Designing a nanobody against a bacterial DUF2188 protein

The target is a bacterial protein containing a DUF2188 domain, and the sequence used may be just one domain of it.

Target sequence: MDNYHVTKAEDKWVLTKEGNSRPSKTAATKDEIITLTHSYMTGKTASVKIHKQDGTIQEERTYPRTSDPRKSKG

Starting nanobody (VHH, 126 residues): QVQLVESGGGLVQAGDSLRLSCAASGRTLSNYWVAWFRQAPGKEREFVAAINWGLGFTYYADSVRGRFTISKDNAKNTVNLRMNSLKSEDTAIYYCAAVDMYYVYNPEDEGEYKYWGQGTQVTVSS

Predicted starting complex, target first:
Amino acid sequence: MDNYHVTKAEDKWVLTKEGNSRPSKTAATKDEIITLTHSYMTGKTASVKIHKQDGTIQEERTYPRTSDPRKSKG
Amino acid sequence: QVQLVESGGGLVQAGDSLRLSCAASGRTLSNYWVAWFRQAPGKEREFVAAINWGLGFTYYADSVRGRFTISKDNAKNTVNLRMNSLKSEDTAIYYCAAVDMYYVYNPEDEGEYKYWGQGTQVTVSS
Repeated sequence: MDNYHVTKAEDKWVLTKEGNSRPSKTAATKDEIITLTHSYMTGKTASVKIHKQDGTIQEERTYPRTSDPRKSKG
Repeated sequence: QVQLVESGGGLVQAGDSLRLSCAASGRTLSNYWVAWFRQAPGKEREFVAAINWGLGFTYYADSVRGRFTISKDNAKNTVNLRMNSLKSEDTAIYYCAAVDMYYVYNPEDEGEYKYWGQGTQVTVSS
């Protein structure tokens, strides 16, 4: 399973695979990079840690995404 | 693998200043959180200050805010702790710690740090 991080880099946000020095995707805002990340993860099995502006981890998303929990009655 | 070596500890008078240094070897710290923790005799180890090397964010314990300054030196691959207006309550063994920024939820939590130095003693006499 590949591990990726969404991080703040100066005035932009980047998606970077662990071990790579260059970003896989770059965007101006956090919302944009998250959207690009969702599209980029199509067909991949990966973990993406989404960081806050200070560099600490906010949340983790795994791909492929699971179905909406409402469909399983809850 | 990262090795950390603290230096700069010693005996000083209350009101004095002192600079601690944490030198890293094995890897550059450019993608790391680096922090100082301290442990006084009979007390639990406590957070002092932290810096996210790449992003430059810094955090301080309330007890040292305004008196201590954490900073980095890219050329020497070191983190420094400048301690001003020292008090007897600052007497402790000071530890440098580091962890890759990709794994940190709370930079003040000692349990998140992977690499630790041996510590350097700071003693503040009144």

The site combines the target's strand residues His5, Thr7, Lys8, Thr16, Lys49 and His51 with loop residues Glu18 and Gln53 through Ile57. Numbering is sequential along each chain, with no antibody scheme applied. Every structure and every effect on binding here is a computational prediction, not a measurement.

Each replacement is made in the binder. Each mutant is built from, and compared with, the best version so far, called the working design.

1. Do F57H and Y105N favour binding or disfavour it? Result: They strongly disfavour it in the prediction. In the working design, Phe57 of CDR2 rests against the target's Gln53 and Asp54, and Tyr105 of CDR3 against its Ile57. With smaller, more polar side chains at both positions, no reliable pose emerges, perhaps because too much packing surface is lost.

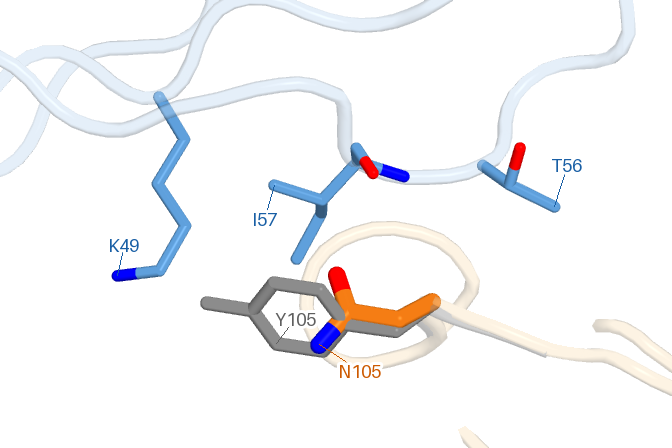
Y105N, overlaid on the earlier pose near target Lys49, Thr56 and Ile57, with the old side chain gray, the new one orange and target residues blue. Dashes in these pictures mark polar contacts in a single prediction; the text follows the consensus of the predictions, so the two can differ.

2. If the W33F, V104L mutant were built, would it outbind the working design? Result: Probably not; it is predicted to fall far short. The binder's Trp33, in CDR1, leans on target Thr56, while its Val104, in CDR3, forms a backbone-to-backbone hydrogen bond with target Ile57. Leucine has the same backbone groups, yet the mutant cannot be placed with confidence, and the cause is unclear.

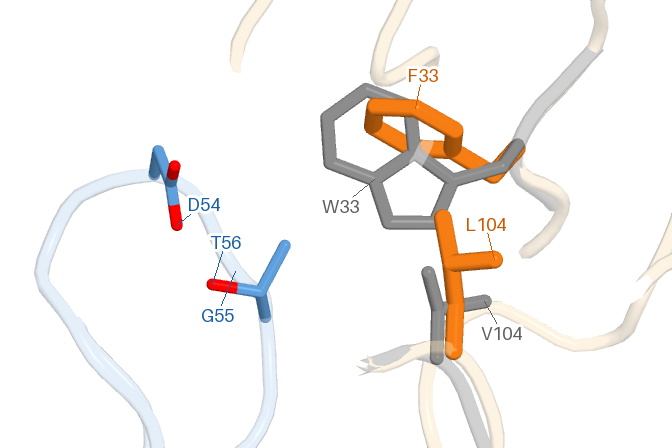
V104L and W33F, overlaid on the earlier pose by target Asp54, Gly55 and Thr56.

3. Could Y59V and Y102P give the binder a tighter hold? Result: No, a much looser one is expected. The binder's Tyr59 (CDR2) packs against and hydrogen-bonds to target Asp54, and its Tyr102 (CDR3) lies on target His5 and Glu18. Valine has no hydroxyl to offer, and proline restricts the loop backbone. Either could explain why the pose becomes uncertain.

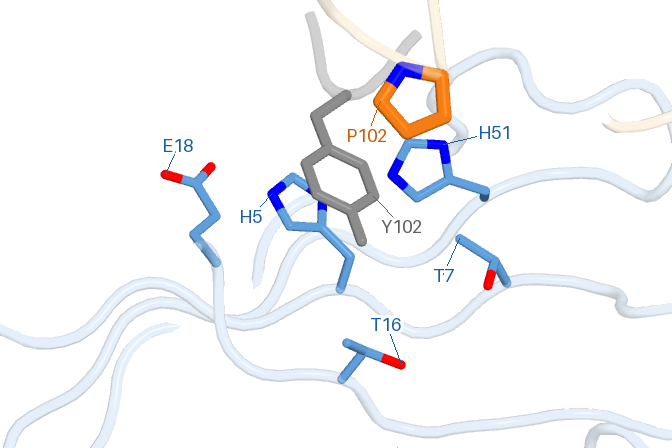
Y102P, overlaid on the earlier pose near target His5, Thr7 and Glu18.

4. Do L55F and Y102N help binding or hinder it? Result: They are predicted to hinder it greatly, leaving no dependable pose. The binder's Leu55 (CDR2) only grazes target Lys8 and Gln53 through Gly55. Phenylalanine may fit that edge poorly, or asparagine may be too polar to replace the tyrosine ring on target His5.

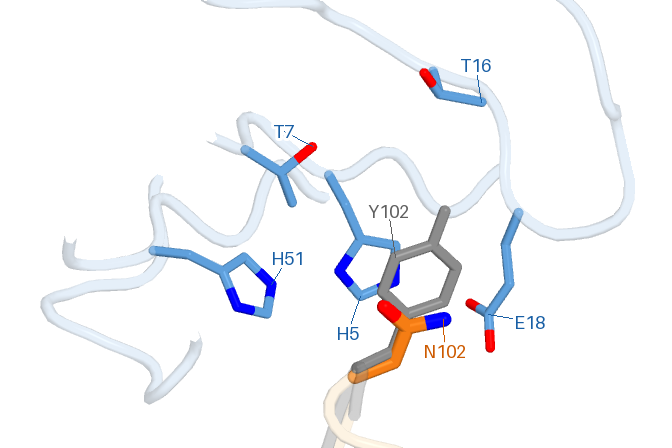
Y102N beside target His5, Thr7 and Glu18.

5. Would a mutant with L55F and F57M beat the working design? Result: Probably not; its modelled binding is far weaker, with no settled pose. It adds bulk at the binder's lightly engaged position 55 and swaps the flat ring against target Gln53 and Asp54 for a flexible chain. L55F has now appeared twice, but never alone, so its share is unknown.

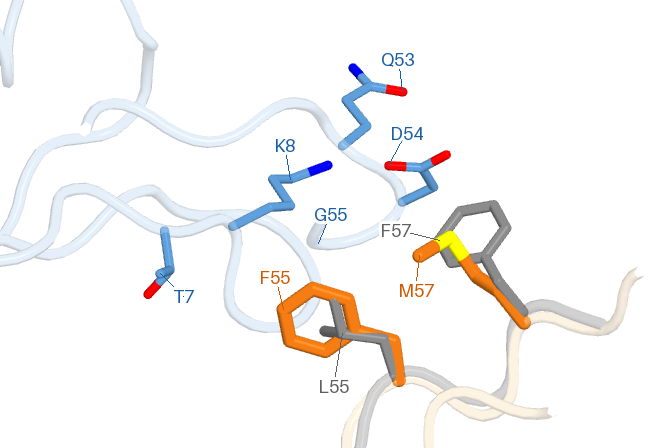
L55F and F57M, overlaid on the earlier pose near target Lys8, Gln53 and Asp54.

6. Could Y102W and Y105F tighten the hold? Result: No, the predicted hold is looser. The binder's Trp102 still meets target His5 but loses Glu18, while its Phe105 stays on target Ile57. Keeping both positions aromatic is not enough here, and the missing tyrosine hydroxyls or the larger ring may matter.

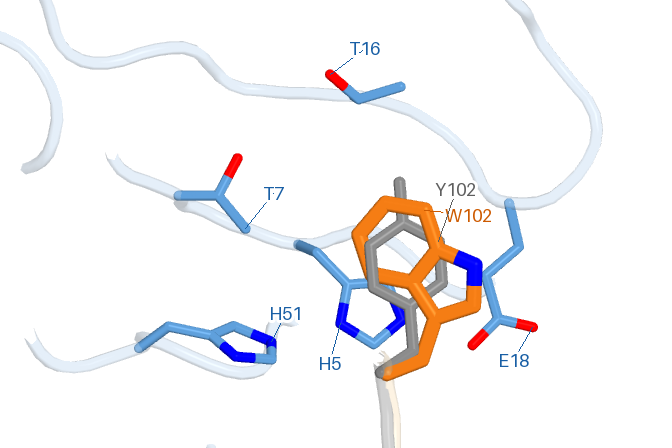
Y102W beside target His5, Thr7 and Glu18.

7. Do Y102E and Y105R favour binding? Result: They are computed to disfavour it heavily, and no trustworthy pose remains. The binder's Glu102 would bring a negative charge near target Glu18, and its Arg105 would set a charged group by the hydrophobic target Ile57. Both are plausible mismatches.

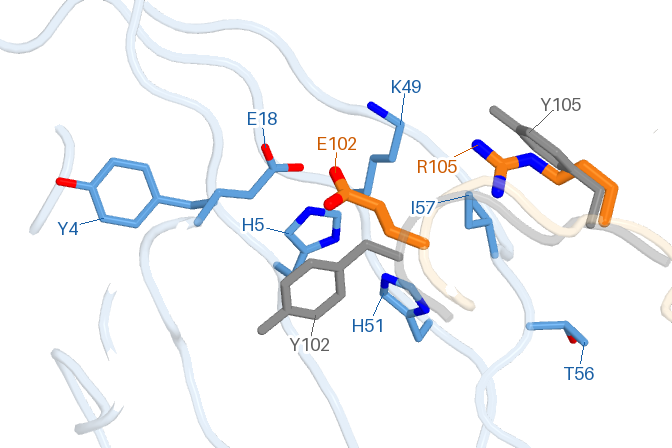
Y102E and Y105R, overlaid on the earlier pose near target His5, Glu18, Lys49 and Ile57.

8. If built, would the Y102V, Y105W mutant outdo the working design? Result: Probably not; they are predicted to be about even. The binder's Val102 keeps target His5 but gives up Glu18, while its Trp105 spans target Ile57 and Glu59. The binder's Trp33 also picks up target Asp54, and its Met101 target Thr7 and Gly55. Gains may offset the loss, but the working design stays unchanged.

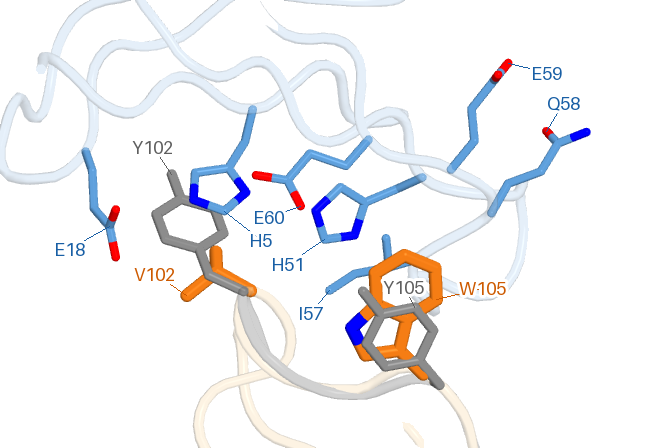
Y102V and Y105W near target His5, Glu18, Ile57 and Glu59.

9. Could W33F and F57W strengthen the hold? Result: Yes, a tighter hold is predicted. The binder's Phe33 covers target Gly55 as well as Thr56. Its Trp57 keeps the packing on target Gln53 and Asp54 and adds a hydrogen bond to the Gln53 backbone, which an indole NH can donate and phenylalanine's ring cannot. The binder's Met101 also gains target Thr7.

Both replacements enter the working design, and they share the credit. Since W33F is tolerated here, V104L becomes the likelier problem in mutant 2.

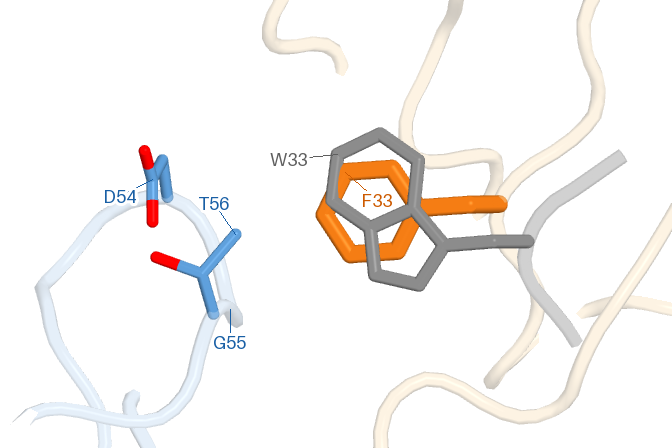
W33F beside target Asp54, Gly55 and Thr56.

10. Do D100R and M101R, in CDR3, favour binding or disfavour it? Result: They favour it, by prediction, and both are carried forward. Binder position 100 makes no lasting target contact before or after. Met101 packs against target Thr7 and Gly55, whereas Arg101 merely brushes those residues and His51. Elsewhere, the binder's Tyr59 gains a hydrogen bond to the target's Asp54 backbone. Direct contacts at the replaced positions do not explain the gain; a change in charge or loop shape might.

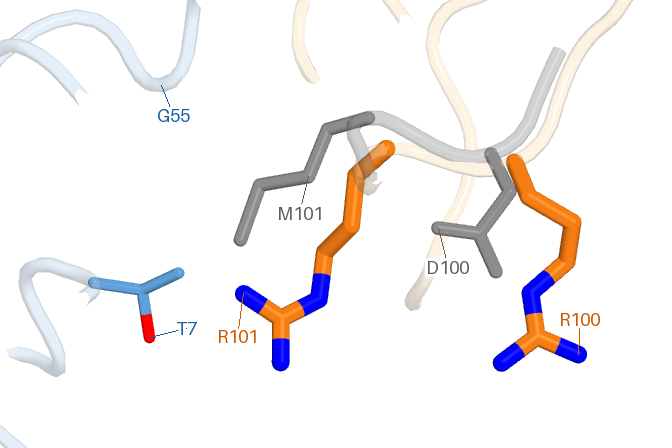
M101R and D100R near target Thr7 and Gly55.

11. Would a Y102D, Y103F mutant bind better than the working design? Result: Probably not; it is expected to fall well short, with no convincing pose. The binder's Tyr102 now lies across target His5, Thr7 and Glu18, and its Tyr103 packs against and hydrogen-bonds to Glu18. The mutant puts an acid near that glutamate and removes the hydroxyl that can pair with it. Either could be costly.

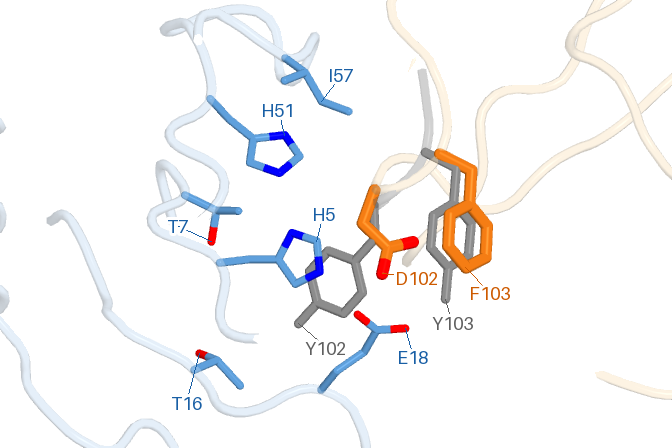
Y102D and Y103F, overlaid on the earlier pose near target His5, Thr7 and Glu18.

12. Could F33Y and W57H give a tighter hold? Result: No, the modelled hold is far looser. The binder's Tyr33 hydrogen-bonds to the backbone of target Asp54, Gly55 and Thr56 but stops packing on Gly55. Its His57 keeps the bond to the target's Gln53 backbone yet packs only on Asp54. The binder's Leu55 also loses target Lys8, and its Tyr102 loses target Thr7. The added hydrogen bonds apparently cannot make up for lost packing.

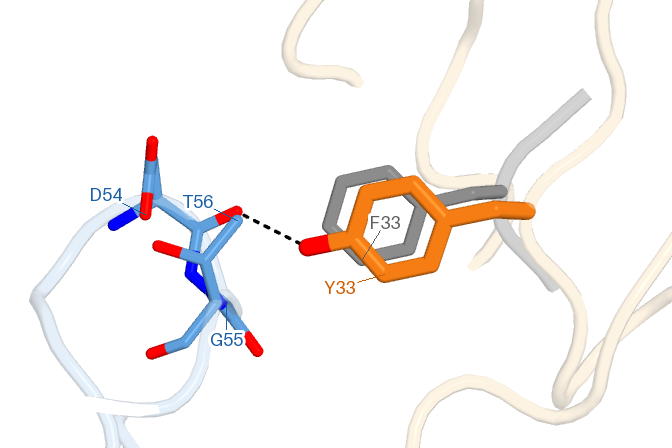
F33Y beside target Asp54, Gly55 and Thr56.

13. Do W57N and V104I help binding or hinder it? Result: They are predicted to hinder it. The binder's Asn57 retains target Asp54 but loses both packing and hydrogen bonding with Gln53. Its Ile104 preserves the backbone bond to target Ile57 and adds packing on Thr56, while its Tyr102 loses target Thr7. Removing the large ring seems the likelier cause.

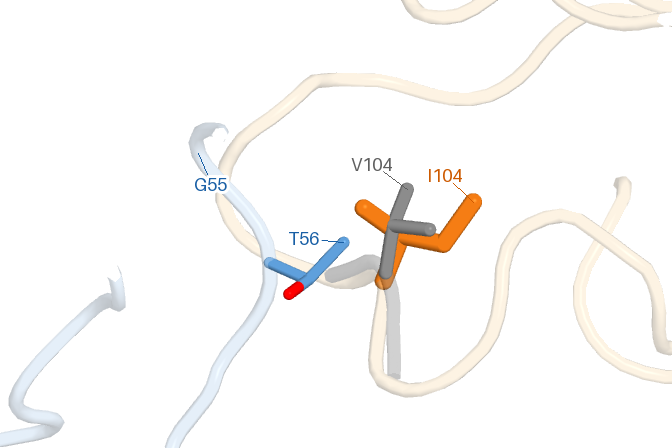
V104I beside target Gly55 and Thr56.

14. If built, would the F33V, Y59L mutant beat the working design? Result: Probably not; predicted binding drops sharply and the pose becomes unreliable. Valine offers less surface to target Gly55 and Thr56, and leucine's side chain cannot hydrogen-bond to target Asp54. Losing both rings may leave this target loop poorly supported.

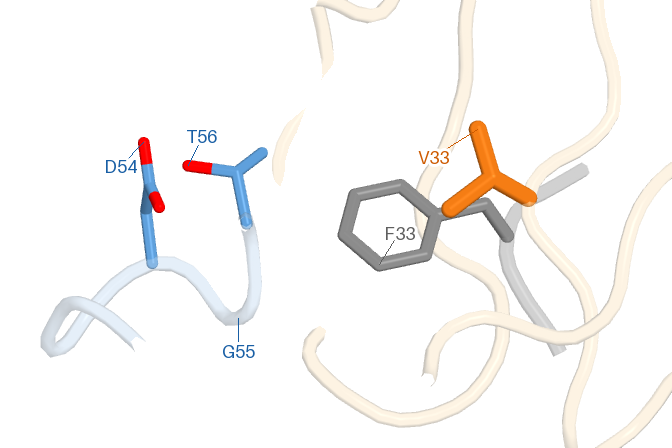
F33V beside target Asp54, Gly55 and Thr56.

15. Could Y59W and R101K tighten the hold? Result: No, the computed hold stays similar, and neither is kept. The binder's Trp59 gives up tyrosine's hydrogen bonds to target Asp54 but packs on Asp54 and Thr56, so broader packing may compensate. Its Lys101 keeps the positive charge and skims target His51 and Gly55, though no longer Thr7.

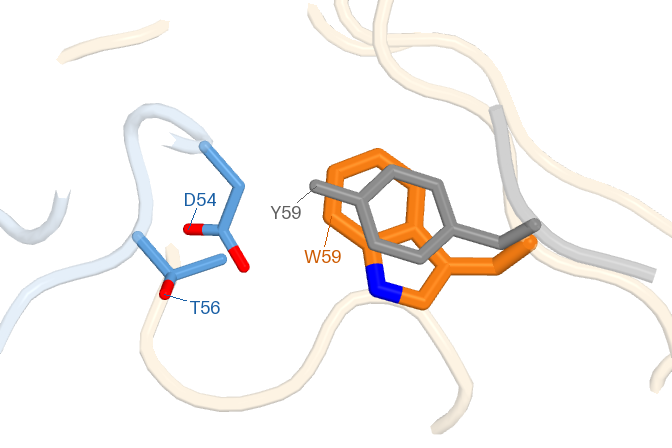
Y59W beside target Asp54 and Thr56.

16. Do R101S and Y105F favour binding or disfavour it? Result: They strongly disfavour it in the prediction, with no credible pose. Serine removes the length and charge of the binder's lightly touching Arg101, and phenylalanine removes the hydroxyl from the ring on target Ile57. Y105F also features in mutant 6, but its effect is never isolated.

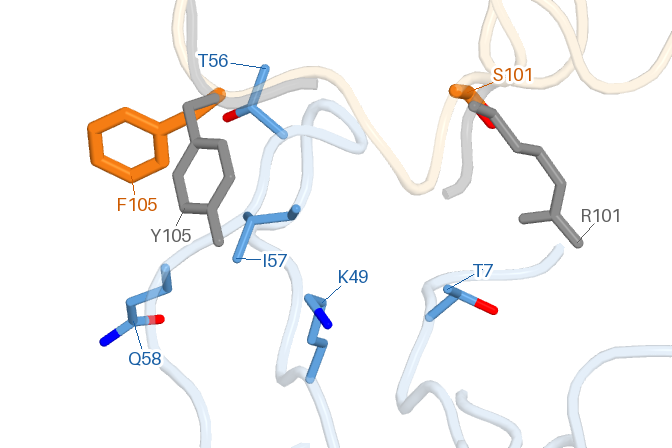
Y105F and R101S, overlaid on the earlier pose near target Thr7, Lys49 and Ile57.

The best design overall is mutant 10, carrying W33F, F57W, D100R and M101R. It is predicted to bind far better than the starting nanobody, with moderate confidence in the modelled interface.

Final sequence: QVQLVESGGGLVQAGDSLRLSCAASGRTLSNYFVAWFRQAPGKEREFVAAINWGLGWTYYADSVRGRFTISKDNAKNTVNLRMNSLKSEDTAIYYCAAVRRYYVYNPEDEGEYKYWGQGTQVTVSS

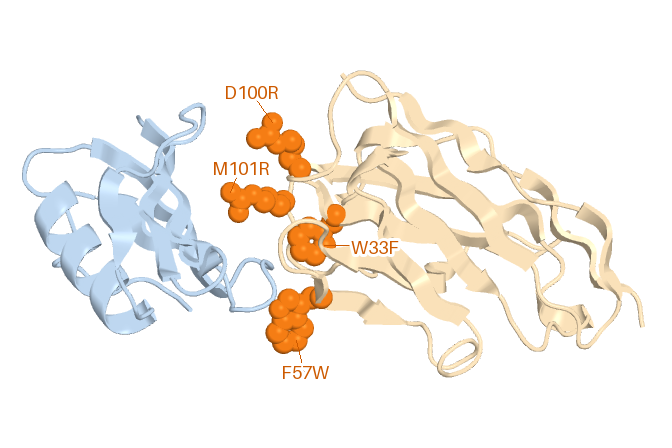
The final complex, with the target pale blue, the binder pale orange and side chains that differ from the start as orange spheres.

What does this target want from a binder? The predictions favour aromatic packing around its Gln53 to Ile57 loop. In the binder, that means Phe33 over target Gly55 and Thr56, Trp57 against target Gln53, and tyrosine or tryptophan at position 59 against target Asp54. Binder Asn52 and Val104 supply hydrogen bonds to the loop's backbone, while binder Leu55 packs on target Lys8 and Asp54, and binder Pro107 on target Thr56.

The predictions also favour binder Tyr102 across target His5, Thr7 and Glu18, Tyr103 bonded to that glutamate, and Tyr105 on target Ile57, although Val102 with Trp105 does about as well. Arginines at binder positions 100 and 101 are favoured together, despite little direct contact.

The predictions disfavour mutants with smaller or non-aromatic side chains at binder position 57, aliphatic ones at 59, acids, asparagine or proline at 102, and asparagine or arginine at 105. Every replacement is tested in a pair, so these preferences for individual positions remain inferences.